# Mutating a minibinder against a Syntrophomonas Se/S carrier-like protein

The target was a putative Se/S carrier protein-like domain-containing protein from Syntrophomonas.

Target sequence: MSNELLRSNNYALLTFASTSHALKAEKLLKSRQADFLVIPTLREISTSCGLSIKIAPANLLDYYNYLSGNKVLIEGTYQVAKEGKKNRVEQIQV

Starting binder: NQQENEELAKKIEAMIIALQQILYDKFIEKDDDDEEDEKMYFKYYKIFKPLLKILEKVRKNKGKLKKILKIVKKLRKKILKIN

Structure prediction before any mutation:
Amino acid sequence: MSNELLRSNNYALLTFASTSHALKAEKLLKSRQADFLVIPTLREISTSCGLSIKIAPANLLDYYNYLSGNKVLIEGTYQVAKEGKKNRVEQIQV
Amino acid sequence: NQQENEELAKKIEAMIIALQQILYDKFIEKDDDDEEDEKMYFKYYKIFKPLLKILEKVRKNKGKLKKILKIVKKLRKKILKIN
């Protein structure tokens, strides 16, 4: 995980069907030395699991396909822009 | 019974995630950047992750669930004391 991703105000967020799927996703992304951060799911997002993965938008397609191909159940994908104290959240399709 | 165990496991999981949310709000989602605060967030994540993994393994074992709950309650007390 890079400092640029940590401080990014413009990022993609993956949500998962369960905590087990979120942790599987973390393990898989670590195994390929991916740039990601596990964070609590934003309050603006209704989700089954409170753990999410923050990634750079440029990596979204690659990481999404990798996780889906390894049978991780991704619940949703979002584009997030932090605007002051609020997040602008848009659900997107991969 | 197994329904009671599942409810307890969900409660413990929710407690862990709520604590992670508190730490995220305090150390990551704030106005300034502080490397020591970032380290504090990751320090606790390294504790939470194995607890979540163990919780999944022992969801059907009430005695082990109660042991995890005691650990999480101690972590909660410690985390709520952080300035």

All structures and binding changes here came from computational prediction, and none was observed experimentally.

## Step 1: E29R and F42W

Grafting E29R and F42W onto the starting design left its predicted grip about the same, and neither was kept. Reversing the charge at binder position 29 removed a salt bridge to the target's K82. W42 still touched the target's M1 but lost phenylalanine's contact with L37. The binder shifted, and new contacts with target residues T19, L51 and P40 may have offset the losses.

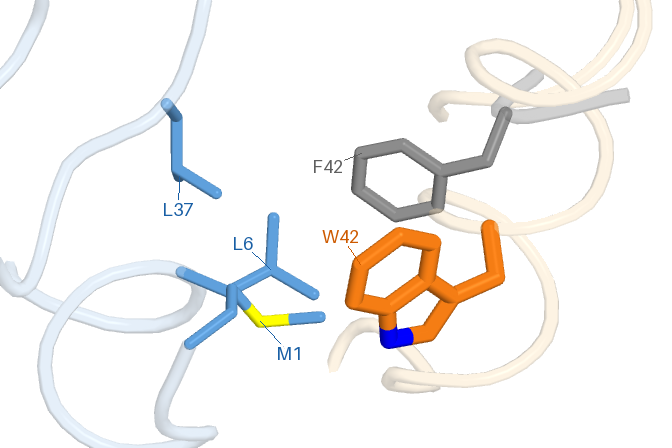
F42W beside target residues M1, L6 and L37, with the old side chain gray, the new one orange and the target's residues blue. Dashes in these pictures mark polar contacts in a single prediction; a bond that most other predictions lack is treated as absent in the text.

## Step 2: E38D

E38D appeared strongly unfavorable to predicted binding. In the binder's second helix, E38 had rested against the target's L6 and paired with R7. Aspartate, one carbon shorter, only grazed N3 and L6, perhaps for lack of reach. The binder also moved, and its first helix lost contacts with target residues T19, G50 and P40.

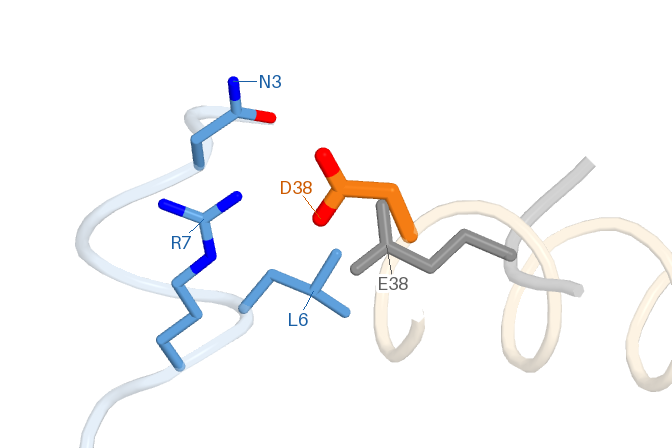
E38D with the target's N3, L6 and R7.

## Step 3: Y45S

Y45S was predicted to lower affinity sharply. The binder's Y45 had lain against the target's E26 and V38 while hydrogen bonding to E26. Serine made no lasting contact, probably because its hydroxyl sits too close to the backbone to span that gap. The binder's Y41 also lost its hydrogen bond to the target's V38 backbone.

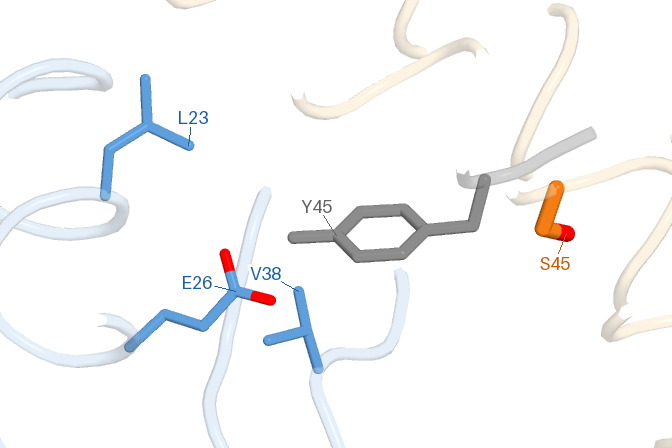
Y45S with the target's L23, E26 and V38.

## Step 4: Y24F

The Y24F variant was modelled to bind far less strongly than the starting design. This first-helix ring touched the target's I39 and P40 with or without its hydroxyl, so the local contacts did not explain the drop. The binder as a whole shifted, however, giving up contacts with target residues T19 and G50 while its Y41 settled against M1, L6 and L37.

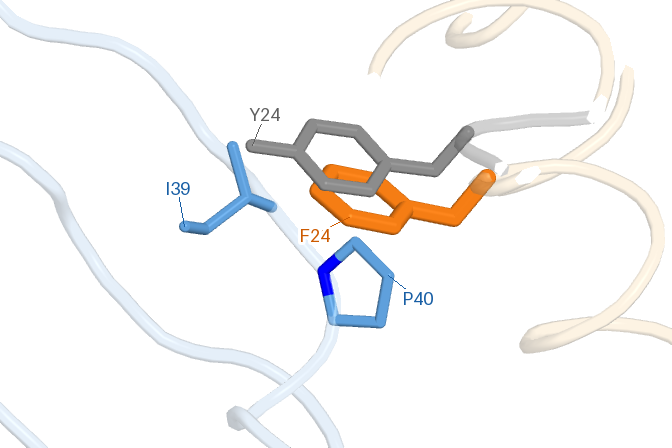
Y24F with the target's I39 and P40.

## Step 5: D33Q and Y45N

Adding D33Q and Y45N greatly loosened the predicted grip. In the loop between the binder's first two helices, D33 had formed a salt bridge with the target's R7, whereas neutral glutamine found no stable partner. N45 lost the hydrogen bond to the target's E26 and only brushed V38. Either mutation could have contributed.

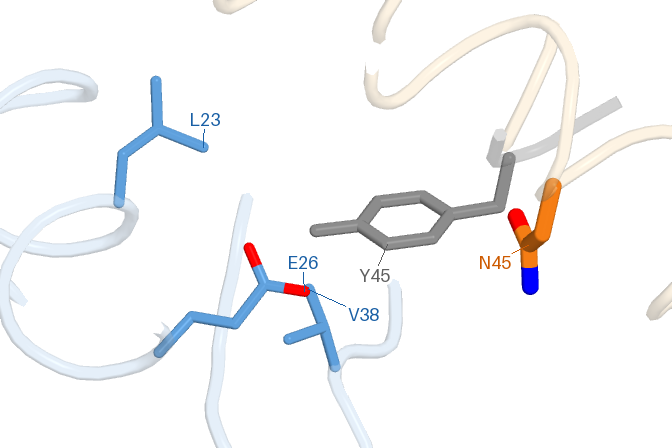
Y45N with the target's L23, E26 and V38.

## Step 6: K49N and L52H

K49N with L52H looked very unfavorable to computed binding. The binder's K49 had paired with the target's E26, despite the like charge of K30 nearby, and its L52 had leaned on the target's T19. The mutations removed a positive charge and an aliphatic side chain, but the variant could not be placed reliably on the target, so its contacts and the cause remained uncertain.

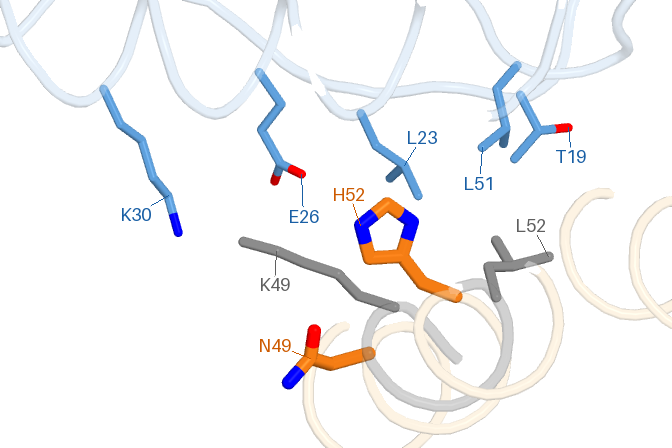
L52H and K49N, with the variant laid onto the earlier design's pose, near the target's T19, L23, E26, K30 and L51.

## Step 7: Y45F

Y45F came out as strongly affinity-lowering in the prediction. Phenylalanine preserved the ring's contact with the target's V38 but lost both the hydrogen bond and the packing with E26, and the binder shifted. Taken with Y45S, this suggested that the site needed the ring and its hydroxyl together.

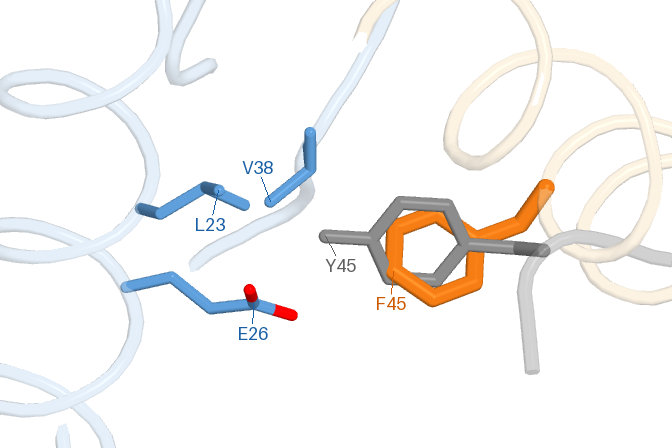
Y45F with the target's L23, E26 and V38.

## Step 8: E38R

The E38R variant was expected to bind about as strongly as the starting design, which remained the best design so far. Arginine traded the salt bridge with the target's R7 for a like-charge encounter, but it still reached L6 and added a hydrogen bond to N3. Since aspartate had kept the charge and fared much worse, a negative charge here seemed neither necessary nor sufficient.

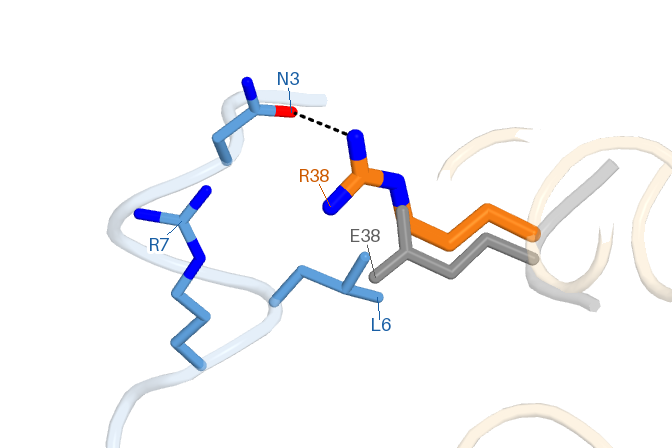
E38R with the target's N3, L6 and R7.

## Step 9: E13R and I17S

Introducing E13R and I17S barely changed the predicted grip, and the pair was not carried forward. The binder's E13 had hydrogen bonded to the target's T19, and its I17 had sat against G50. Neither replacement held a contact. In a shifted pose, the binder's Q21 and Y24 formed hydrogen bonds with the target's R43, which may have compensated.

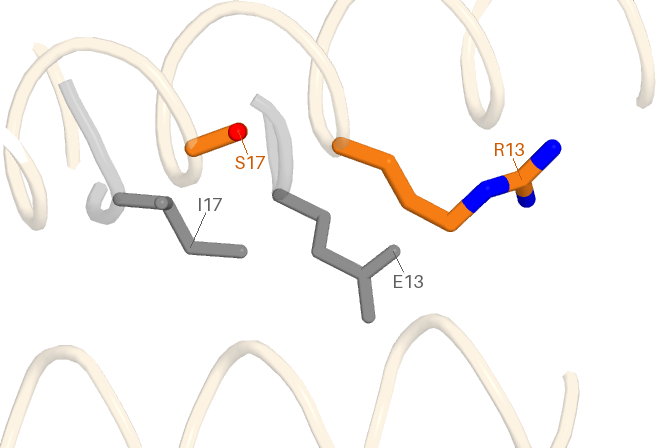
I17S and E13R, with the old binder laid onto the new pose and no target residue close enough to draw.

## Step 10: D33P

D33P appeared favorable to predicted binding, and this variant became the best design so far. Proline gave up aspartate's salt bridge but nestled against the target's L6 and R7, and its backbone hydrogen bonded to R7. The binder's neighboring D32 took over the salt bridge, while its E38 left L6 and R7 for M1, and its Q20 reached the target's P40. Proline restricts backbone motion, so it may have held the loop in a shape that suited this patch while adding nonpolar contact.

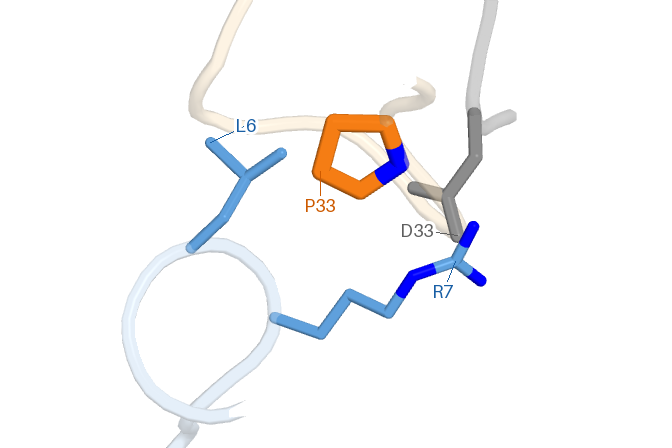
D33P with the target's L6 and R7.

## Step 11: L52S

L52S, made in the P33 design, was computed to lower affinity substantially. The binder's leucine had touched the target's T19, while the small, polar serine met L51 instead. The pose changed, and the first helix lost contacts with target residues T19, G50 and P40. Leucine's nonpolar bulk may have helped seat this end of the binder.

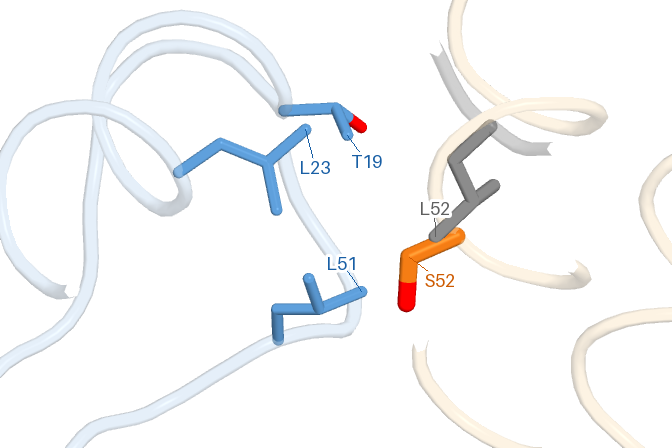
L52S with the target's T19, L23 and L51.

## Step 12: E38M and E56Y

With E38M and E56Y, the binder was predicted to bind far less strongly than the best design so far. Position 38 moved from the target's M1 to N3 and L6, while position 56 only skimmed S20 before and after. The binder's E29 also lost its salt bridge to the target's K82. These modest changes did not clearly account for so large a drop, or show which mutation caused it.

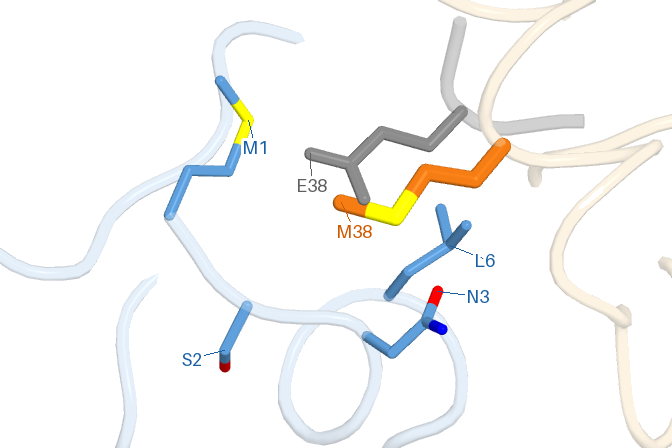
E38M with the target's M1, S2, N3 and L6.

## Step 13: Y24W and D25E

Grafting on Y24W and D25E loosened the modelled grip considerably. The larger ring left the target's I39 and P40 for L42 and R43, and hydrogen bonded to the T41 backbone. E25 kept aspartate's charge but not its salt bridge to the target's R43. The binder shifted and also lost contacts with target residues L6 and R7, so the added bulk may have fitted poorly, though neither mutation was tested alone.

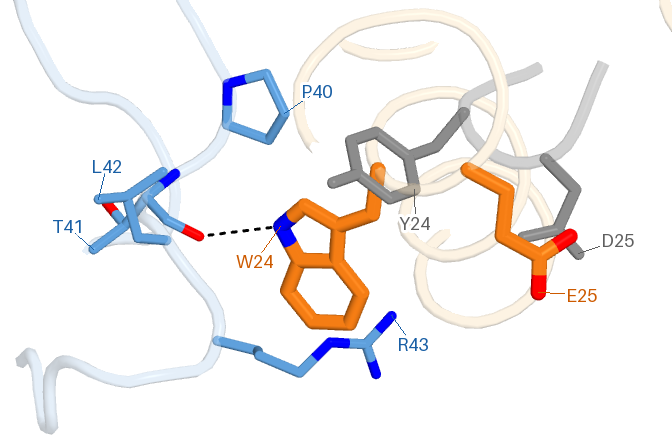
Y24W and D25E, with the old binder laid onto the new pose, near the target's P40, T41, L42 and R43.

## Step 14: Q21M

Q21M seemed inconsequential for predicted binding and was not adopted at this step. In the binder's first helix, methionine lay against the target's P40 and R43 just as glutamine had. The two side chains have similar reach, which suggested that the amide was dispensable here.

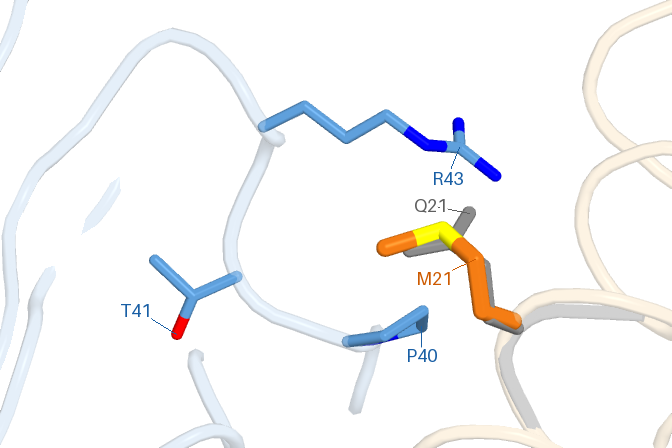
Q21M with the target's P40, T41 and R43.

## Step 15: P33L

P33L was predicted to lower affinity relative to the best design so far. Leucine still touched the target's L6 but lost both the packing and the backbone hydrogen bond with R7, and the binder shifted. Nonpolar character alone apparently could not replace proline, consistent with a role for loop shape.

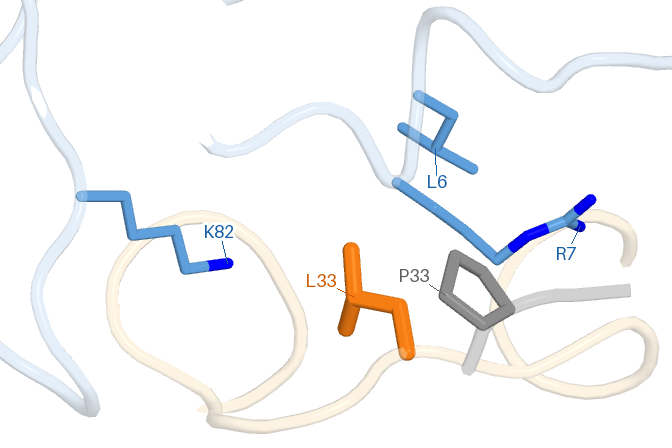
P33L with the target's L6, R7 and K82.

## Step 16: Y45S with P33 in place

The Y45S variant was computed to bind far less strongly than the best design so far. As in step 3, serine lost tyrosine's hold on the target's E26 and V38. The binder's loop suffered too, with D32 losing the target's R7 and P33 losing L6. New hydrogen bonds to target residues K82 and N87 evidently did not make up for this.

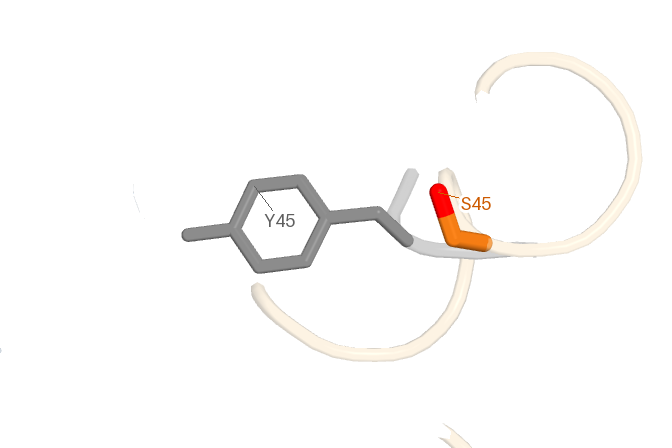
Y45S, with the old binder laid onto the new pose and no target residue close enough to draw.

## Step 17: I28V and Y45H

Adding I28V and Y45H greatly weakened the predicted grip. V28 still met the target's L6, and H45 reproduced tyrosine's hydrogen bond to E26 and its packing with E26 and V38. The binder's K49 lost touch with the target's L23, but the contacts otherwise offered little explanation. Both replacements were smaller and may have filled their sites less well.

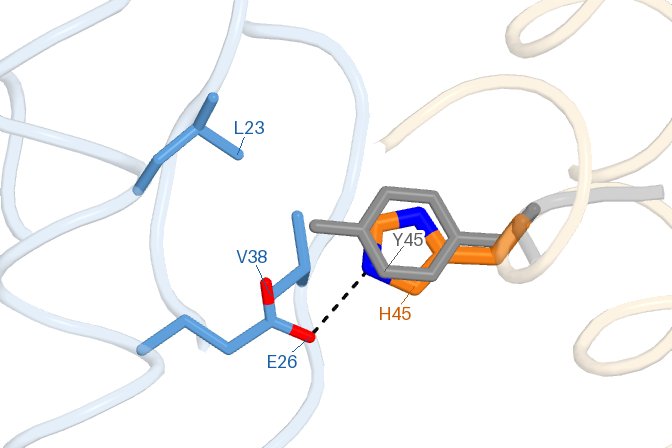
Y45H with the target's L23, E26 and V38.

## Step 18: Q21M and Y45S

Q21M with Y45S appeared highly unfavorable to modelled binding. M21 retained glutamine's contacts with the target's P40 and R43, but S45 again lost E26 and V38, and the binder's loop lost contacts with the target's L6 and R7. Given the single mutations in steps 14 and 16, Y45S was the likely cause.

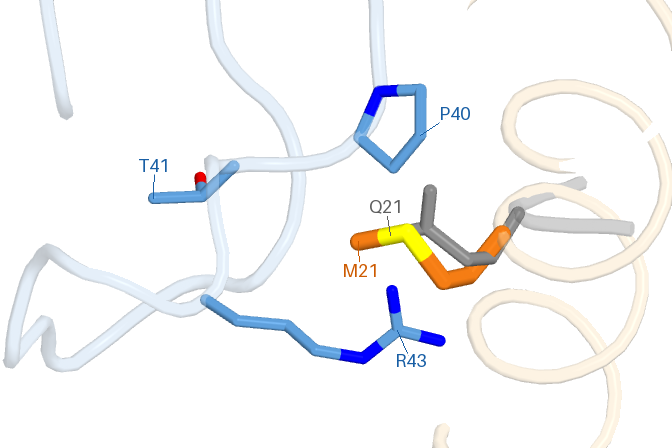
Q21M with the target's P40, T41 and R43.

## Step 19: Q21M and Y24F

Q21M with Y24F was predicted to enhance affinity, and this variant became the best design so far. M21 stayed against the target's P40 and R43, while F24 kept I39 and P40 and also reached L42. The binder's E29 gained a backbone hydrogen bond to the target's K82.

Two less polar side chains plausibly suited this largely nonpolar patch. Yet Q21M alone had changed little, and Y24F alone had fared much worse in the starting design, where the pose shifted. F24 may therefore have depended on M21, P33 or both, but it was never tried with just one of them.

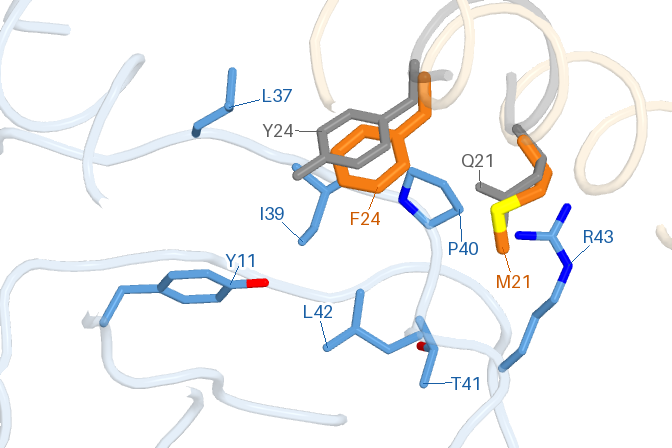
Y24F and Q21M with the target's Y11, L37, I39, P40, T41, L42 and R43.

## What the predictions favored

The best design overall carried Q21M, Y24F and D33P. It was predicted to bind better than the starting design, with a confidently modelled interface.

Final binder: NQQENEELAKKIEAMIIALQMILFDKFIEKDDPDEEDEKMYFKYYKIFKPLLKILEKVRKNKGKLKKILKIVKKLRKKILKIN

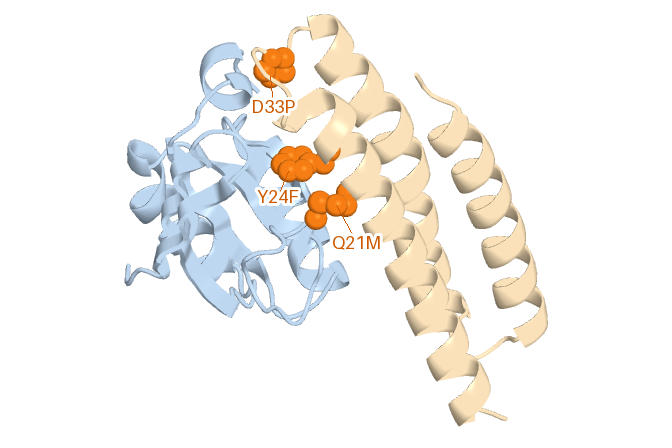
The whole final complex, with the target pale blue, the binder pale orange and the side chains that differ from the start as orange spheres.

The predictions most consistently favored tyrosine at binder position 45, with its ring against the target's V38 and its hydroxyl available to E26. Every variant that replaced it fared much worse. Along the same helix, they favored leucine over serine at 52, against the target's T19. The binder's K49 paired with the target's E26, though its own contribution was never isolated.

At the target's L6 and R7, the predictions favored proline at binder position 33, flanked by nonpolar I28 and acidic D32. At the target's I39, P40 and L42, they favored F24 in the company of M21 and P33, with the binder's D25 pairing with the target's R43 nearby.

Charge reversal was tolerated at binder position 38, and at 13 and 29 within double mutations, without any predicted gain. The changes to avoid were replacing Y45, shrinking L52 to serine, swapping P33 for leucine and combining Y24W with D25E. In the starting design, even the conservative E38D and Y24F shifted the binder at a large predicted cost, so the predictions favored side chains that fitted with their neighbors over those that merely resembled the original.